Shaping a nanobody against the succinate dehydrogenase flavin-adding protein

The starting design was a nanobody that lay against the helices and C-terminal tail of its target, the succinate dehydrogenase flavin-adding protein (CptAB antitoxin) from Alphaproteobacteria.

Target: MLNPQQNVTAMPQFDAPGFIEPAIDENEPIKIRRKRLKFRSWHRGIKEADILLGHFADGHLDGLDDGQLDRYENLLREPDIRIVAWITKDTPVPEYLQNDVMDMLQALDYLKIIK

Starting binder: EVQLQASGGGFVQPGGSLRLSCAASGYTSSINAVGWFRQAPGKEREFVSAINLGTGVRTYYADSVKGRFTISRDNSKNTVYLQMNSLRAEDTATYYCAPLLSPLLAGYPELVRYWGQGTQVTVSS

Predicted structure:
Amino acid sequence: MLNPQQNVTAMPQFDAPGFIEPAIDENEPIKIRRKRLKFRSWHRGIKEADILLGHFADGHLDGLDDGQLDRYENLLREPDIRIVAWITKDTPVPEYLQNDVMDMLQALDYLKIIK
Amino acid sequence: EVQLQASGGGFVQPGGSLRLSCAASGYTSSINAVGWFRQAPGKEREFVSAINLGTGVRTYYADSVKGRFTISRDNSKNTVYLQMNSLRAEDTATYYCAPLLSPLLAGYPELVRYWGQGTQVTVSS
């Protein structure tokens, strides 16, 4: 059954009058959150993103604290082609995404990689 | 979907040189990187070299070809080259080039959707 609210709530990043951004569920158990984020990491729109984010999630997500999980979850909102290019250093990372989680992603120690 | 075509193969003596070219077949759409791969009969396809096409040239080589092969690009011709020097019998293979989102992903050949026909390099006395 289609949920009409999904179409209305497709704009969660905006602070427009009358719009309520979905709140982070601060009561979500961290193990459940990590499982959810691992699933989101493996189910991207391009295979390259699946490989990068999925292997990172499998290798590192269990070691991230709540703040790091927030930063990772925010990154997952970005377009996959951009995420891939940032992680592989093919384009510069924008300042608002320059953080410890991006550094971990760029280390690439979770992949078989040609250096 | 962009397809790349490798050319420039041939027969060469050990110690000789060849230069391979990789050009888009048809449209030159946005390609972020090119990888060179090779496959000898009875062997799996293996990574040879990769280059990014954006700003800040970065090049990568398999250990077996470092110091002998040089990858380069000419963006004005939308062409990538593989200069192969000091060729050895073990370099005999069909050589392929393929588009990549990043040269760092060349370790995942399953990301390549179409390999094309490649170009044969034969190193023999």

Numbering runs sequentially along each chain, not by an antibody scheme. All structures and binding changes here were computed predictions, not experimental observations.

The binder's CDR3 loop made most of the contact, setting Leu101, Leu104, Leu105, Tyr108 and Leu111 against a largely nonpolar surface that included target Ile51, Leu52, Val84 and Leu111. In CDR2, Arg58 formed a salt bridge with target Asp90, while framework Phe47 and Tyr60 rested on the target's tail.

1. Binder Leu101 to Arg came with Leu105 to Ile. Both leucines had touched target Glu48, with the first also reaching Val84 and the second Leu52. Predicted affinity fell. In a shifted pose, Arg101 paired with target Asp90, binder Arg58 lost that salt bridge, and Ile105 hardly reached the target. The candidate seemingly traded one ion pair for another while giving up packing.

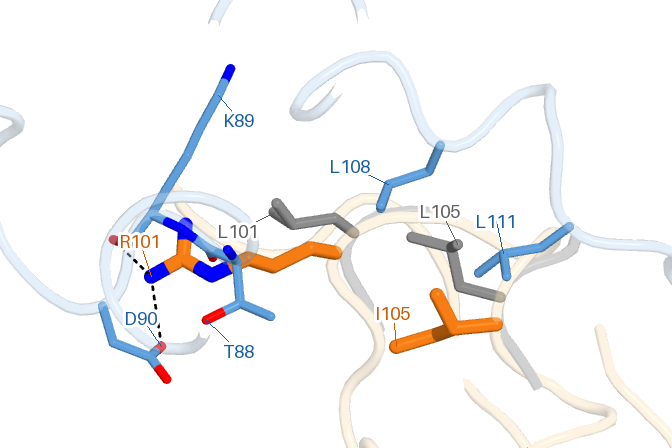
Binder Leu101 to Arg and Leu105 to Ile, old side chains gray and new orange, with target Thr88, Asp90 and Leu108 in blue. Here and below, any dashes link polar atoms that lie close in one sampled model; the text follows the consensus of the predictions, so the two can differ.

2. Binder Leu105 to Ile was combined with Tyr108 to Leu. Leu105 had lain against target Glu48 and Leu52; Tyr108 had contacted target Ile51, Leu111 and Lys112, hydrogen bonding to the lysine's backbone. The candidate ranked far worse. No reliable pose emerged, so contacts could not explain the result.

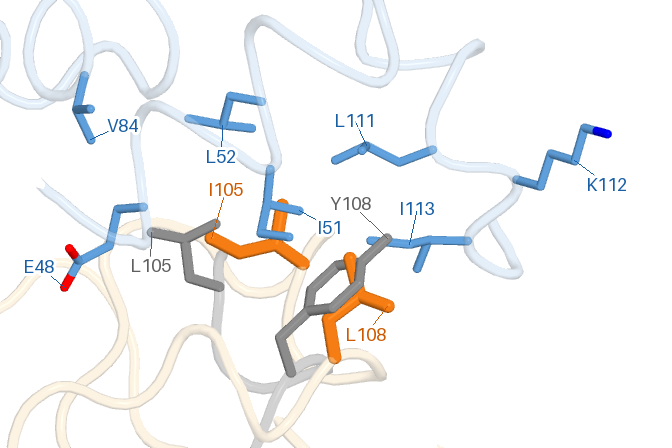
Binder Leu105 to Ile and Tyr108 to Leu, with target Ile51, Leu52 and Lys112.

3. Binder Pro103 to Ala changed a residue with no consistent target contact. The swap was computed to be favorable and entered the baseline. Ala103 only grazed target Ile114, which hardly explained the gain; releasing proline's backbone constraint may have helped the loop settle.

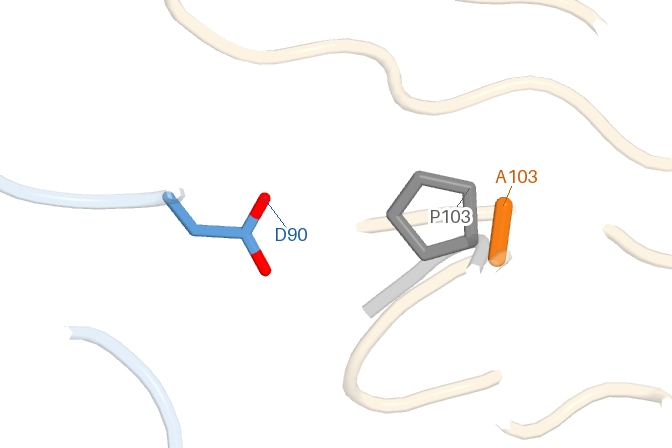
Binder Pro103 to Ala, with target Asp90.

4. Binder Gly107 to Arg accompanied Leu111 to Phe. The glycine had brushed the target's tail, and the leucine had touched target Lys47, Glu48 and Ile51. Predicted affinity rose, and both swaps were kept. Phe111 spanned target Glu48, Ile51, Leu52 and Leu111, whereas Arg107 remained peripheral. The larger ring plausibly filled the nonpolar patch better, although neighboring contacts also rearranged and neither swap was tested alone.

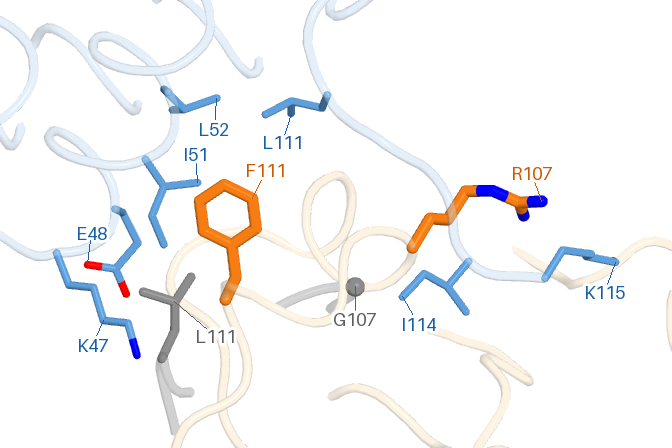
Binder Gly107 to Arg and Leu111 to Phe, with target Ile51, Leu52, Leu111 and Ile114.

5. Binder Arg58 to Val was paired with Phe111 to Tyr. Arg58 had bonded to target Asp90 and the backbone of Thr88 and Lys89, while Phe111 had covered the patch around target Leu52. The pair was predicted to weaken binding greatly. The complex could not be modelled with confidence; a lost salt bridge or a buried hydroxyl might each have contributed.

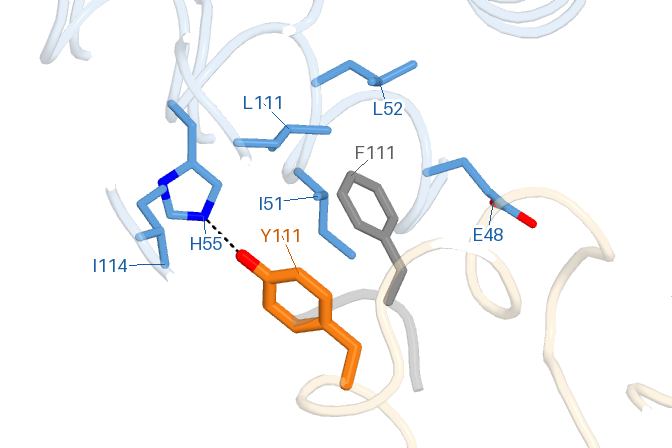
Binder Phe111 to Tyr, with target Glu48, Ile51 and Leu52.

6. Binder Arg107 to His and Phe111 to Leu altered a light contact with the target's tail and the ring on target Leu52. This candidate ranked worse. The pose moved, and His107 settled against the tail, but the restored leucine missed target Leu52 and Leu111. Extra tail contact apparently did not replace the ring's reach.

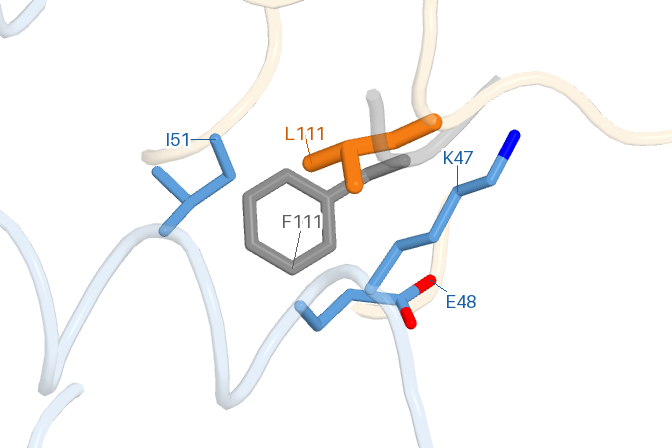
Binder Phe111 to Leu, with target Lys47, Glu48 and Ile51.

7. Binder Leu104 to Pro came with Pro109 to Leu. Leu104 had touched target Thr88 and Leu108, and Pro109 target Ile114. Together they were predicted to strengthen binding, and both joined the baseline. Pro104 made little contact, while Leu109 met target Lys115. Binder Ser102 gained a hydrogen bond to target Thr88, and binder Leu105 recovered contacts with target Glu48 and Leu52 that candidate 4 had lost. Relocating the proline may have seated the loop better.

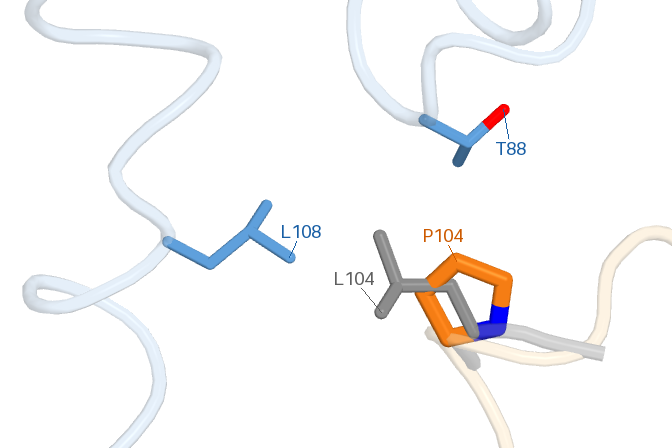
Binder Leu104 to Pro, with target Thr88 and Leu108.

8. Binder Leu101 to Tyr replaced a side chain nestled among target Glu48, Ile81 and Val84. Predicted affinity fell sharply. Tyr101 reached target Ile46 instead of Ile81, the pose shifted, and binder Ser102 lost its hold on target Thr88. The ring was probably too bulky for this site.

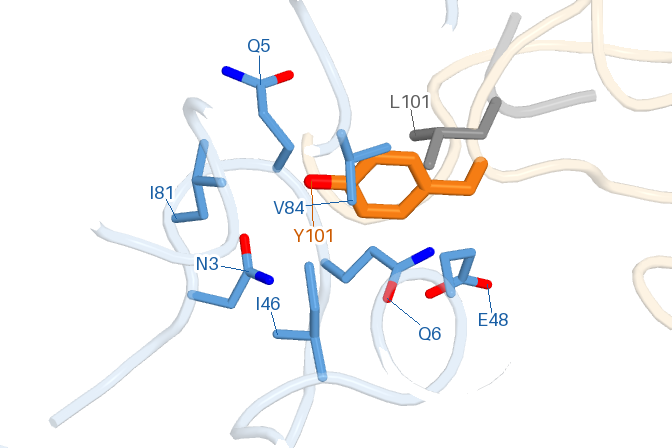
Binder Leu101 to Tyr, with target Ile46, Glu48, Ile81 and Val84.

9. Binder Glu110 to Arg was tried with Phe111 to Tyr. Glu110 had touched target Ile51 and Ile114 and bonded through its backbone to target Lys47; Phe111 had occupied the patch around target Leu52. The combination was computed to be highly unfavorable. As with the earlier Tyr111 candidate, no dependable pose resulted. That cast suspicion on the hydroxyl, though the charge reversal could also have mattered.

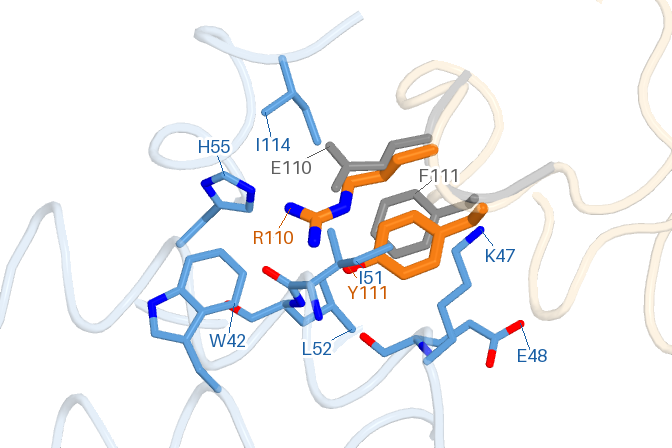
Binder Glu110 to Arg and Phe111 to Tyr, with target Lys47, Ile51 and Leu52.

10. Binder Tyr108 to Arg exchanged a ring that lay against target Leu111 and Ile114. It ranked far worse. Arg108 hydrogen bonded to target His55 and the backbone of target Leu111, but binder Leu105, Leu109 and Glu110 each lost packing. The new polar bonds apparently could not compensate.

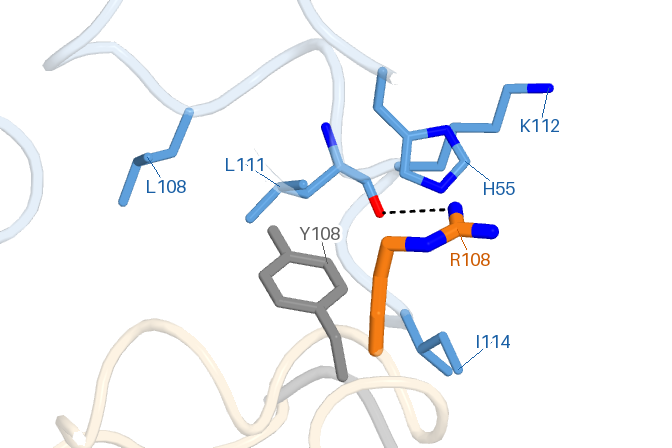
Binder Tyr108 to Arg, with target His55, Leu111 and Ile114.

11. Binder Asn52 to Gly accompanied Leu105 to Phe. Asn52 had hydrogen bonded to target Asp90, and Leu105 had contacted target Glu48, Leu52 and Thr88. Predicted affinity fell steeply. Gly52 made no lasting contact, Phe105 reached target Val84, and in the shifted pose binder Tyr108 left target Leu111 and Ile114. Crowding, the missing hydrogen bond, or both may have been responsible.

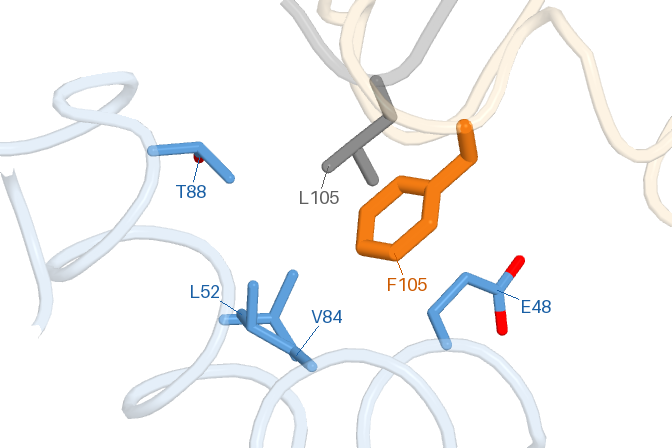
Binder Leu105 to Phe, with target Glu48, Leu52, Val84 and Thr88.

12. Binder Asn52 to Leu and Glu110 to Val changed a hydrogen bond partner of target Asp90 and a neighbor of target Lys47, Ile51 and Ile114. The pair was computed to be unfavorable. Val110 preserved the glutamate's contacts, though binder Tyr108 lost target Ile114. Leu52 put a nonpolar group against target Asp90, probably a poor substitute for the hydrogen bond.

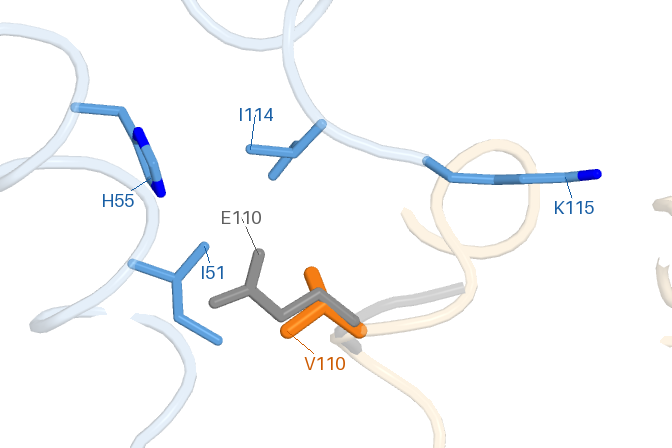
Binder Glu110 to Val, with target Ile51, His55 and Ile114.

13. Binder Tyr108 to Asn and Phe111 to Leu replaced two rings that had both touched target Leu111. Binding was predicted to weaken greatly. The pose shifted, both new residues met target Ile51, and neither reached target Leu111. The smaller side chains likely covered too little of the nonpolar surface.

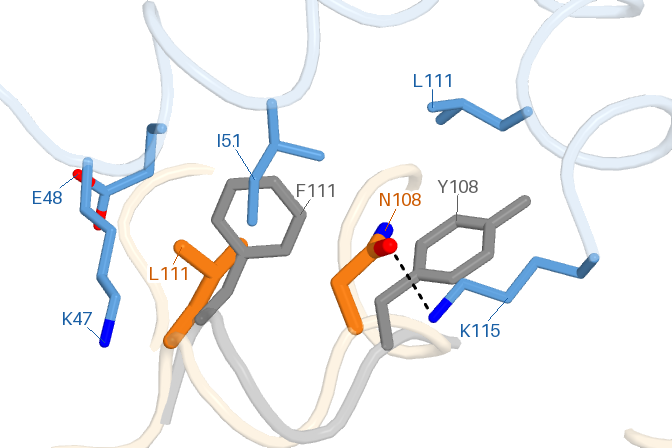
Binder Tyr108 to Asn and Phe111 to Leu, with target Glu48, Ile51 and Leu111.

14. Binder Leu109 to Ala was combined with Phe111 to Leu. Leu109 had leaned on target Lys115, and Phe111 on the patch around target Leu52. The candidate ranked far worse. With the pose displaced, Ala109 had no stable contact, and the new leucine again fell short of target Leu52 and Leu111. Shrinking both residues probably cost packing at both sites.

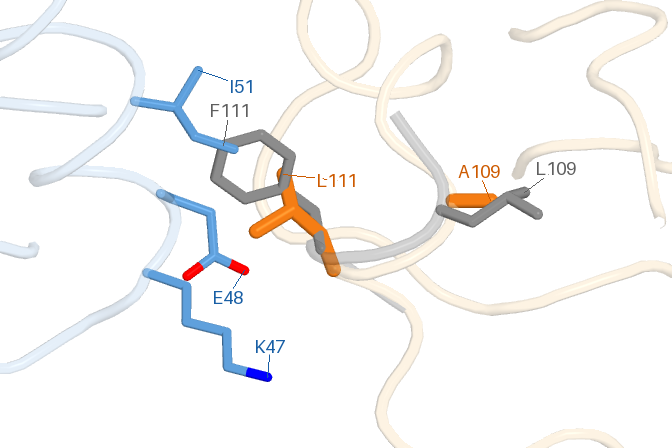
Binder Leu109 to Ala and Phe111 to Leu, with target Lys47, Glu48 and Ile51.

15. Binder Leu105 to Ala shortened the side chain touching target Glu48, Leu52 and Thr88. A large fall in predicted affinity followed. The binder adopted a different pose, with Ala105 merely skimming target Leu111. This isolated swap suggested that the leucine anchored the loop.

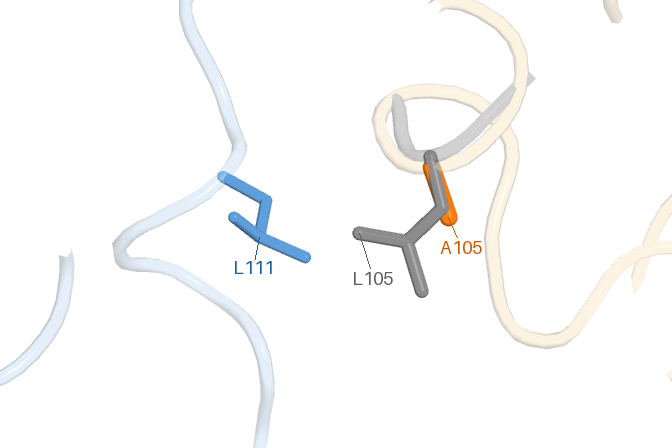
Binder Leu105 to Ala, with target Leu111.

16. Binder Tyr108 to Asn came with Leu109 to Pro. The tyrosine had contacted target Leu111 and Ile114, and the leucine target Lys115. The swaps were predicted to weaken binding. In a shifted pose, Asn108 only brushed target His55 and Leu111, and Pro109 had no regular partner, suggesting a looser grip on the tail.

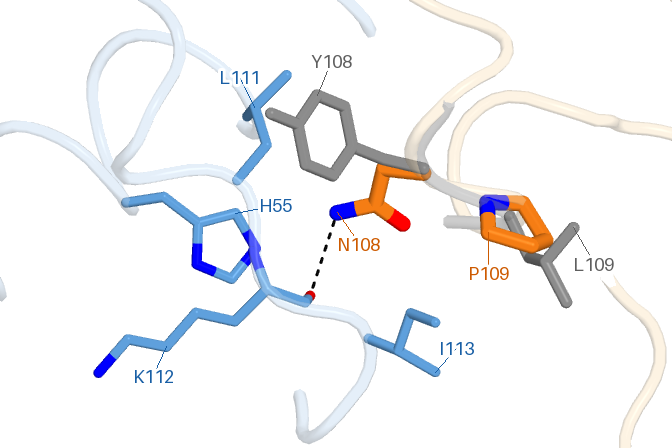
Binder Tyr108 to Asn and Leu109 to Pro, with target His55, Leu111 and Lys112.

The best design was candidate 7, which ranked far better than the start and had a confidently predicted interface. It carried Pro103 to Ala, Leu104 to Pro, Gly107 to Arg, Pro109 to Leu and Leu111 to Phe.

Final binder: EVQLQASGGGFVQPGGSLRLSCAASGYTSSINAVGWFRQAPGKEREFVSAINLGTGVRTYYADSVKGRFTISRDNSKNTVYLQMNSLRAEDTATYYCAPLLSAPLARYLEFVRYWGQGTQVTVSS

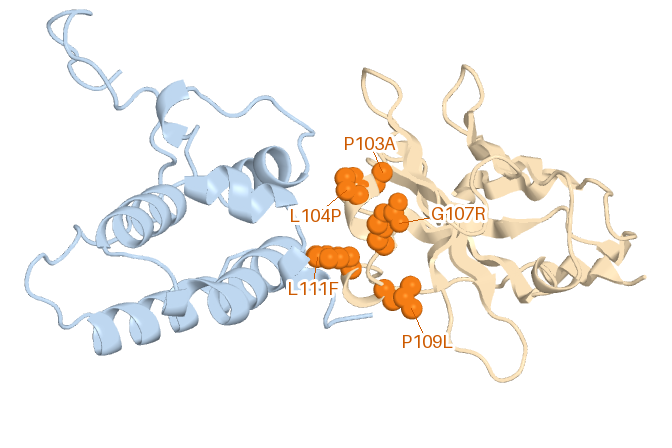
The final complex, with the target pale blue, the binder pale orange and the changed side chains as orange spheres.

The predictions favored a closely fitted nonpolar CDR3: Leu101 against target Ile81 and Val84, Leu105 against target Leu52 and Thr88, Tyr108 against target Leu111 and Ile114, and Phe111 across target Ile51, Leu52 and Leu111. Around this core they favored polar partners, with binder Asn52 and Arg58 engaging target Asp90 and binder Ser102 bonding to target Thr88. The preferred loop had Ala103, Pro104 and Leu109.

The changes to avoid in the binder, on the clearest predicted evidence, were a bulky ring at 101, a small side chain at 105 and arginine at 108. Paired swaps argued more tentatively against isoleucine or phenylalanine at 105, leucine or tyrosine at 111, and removing the polar partners of target Asp90.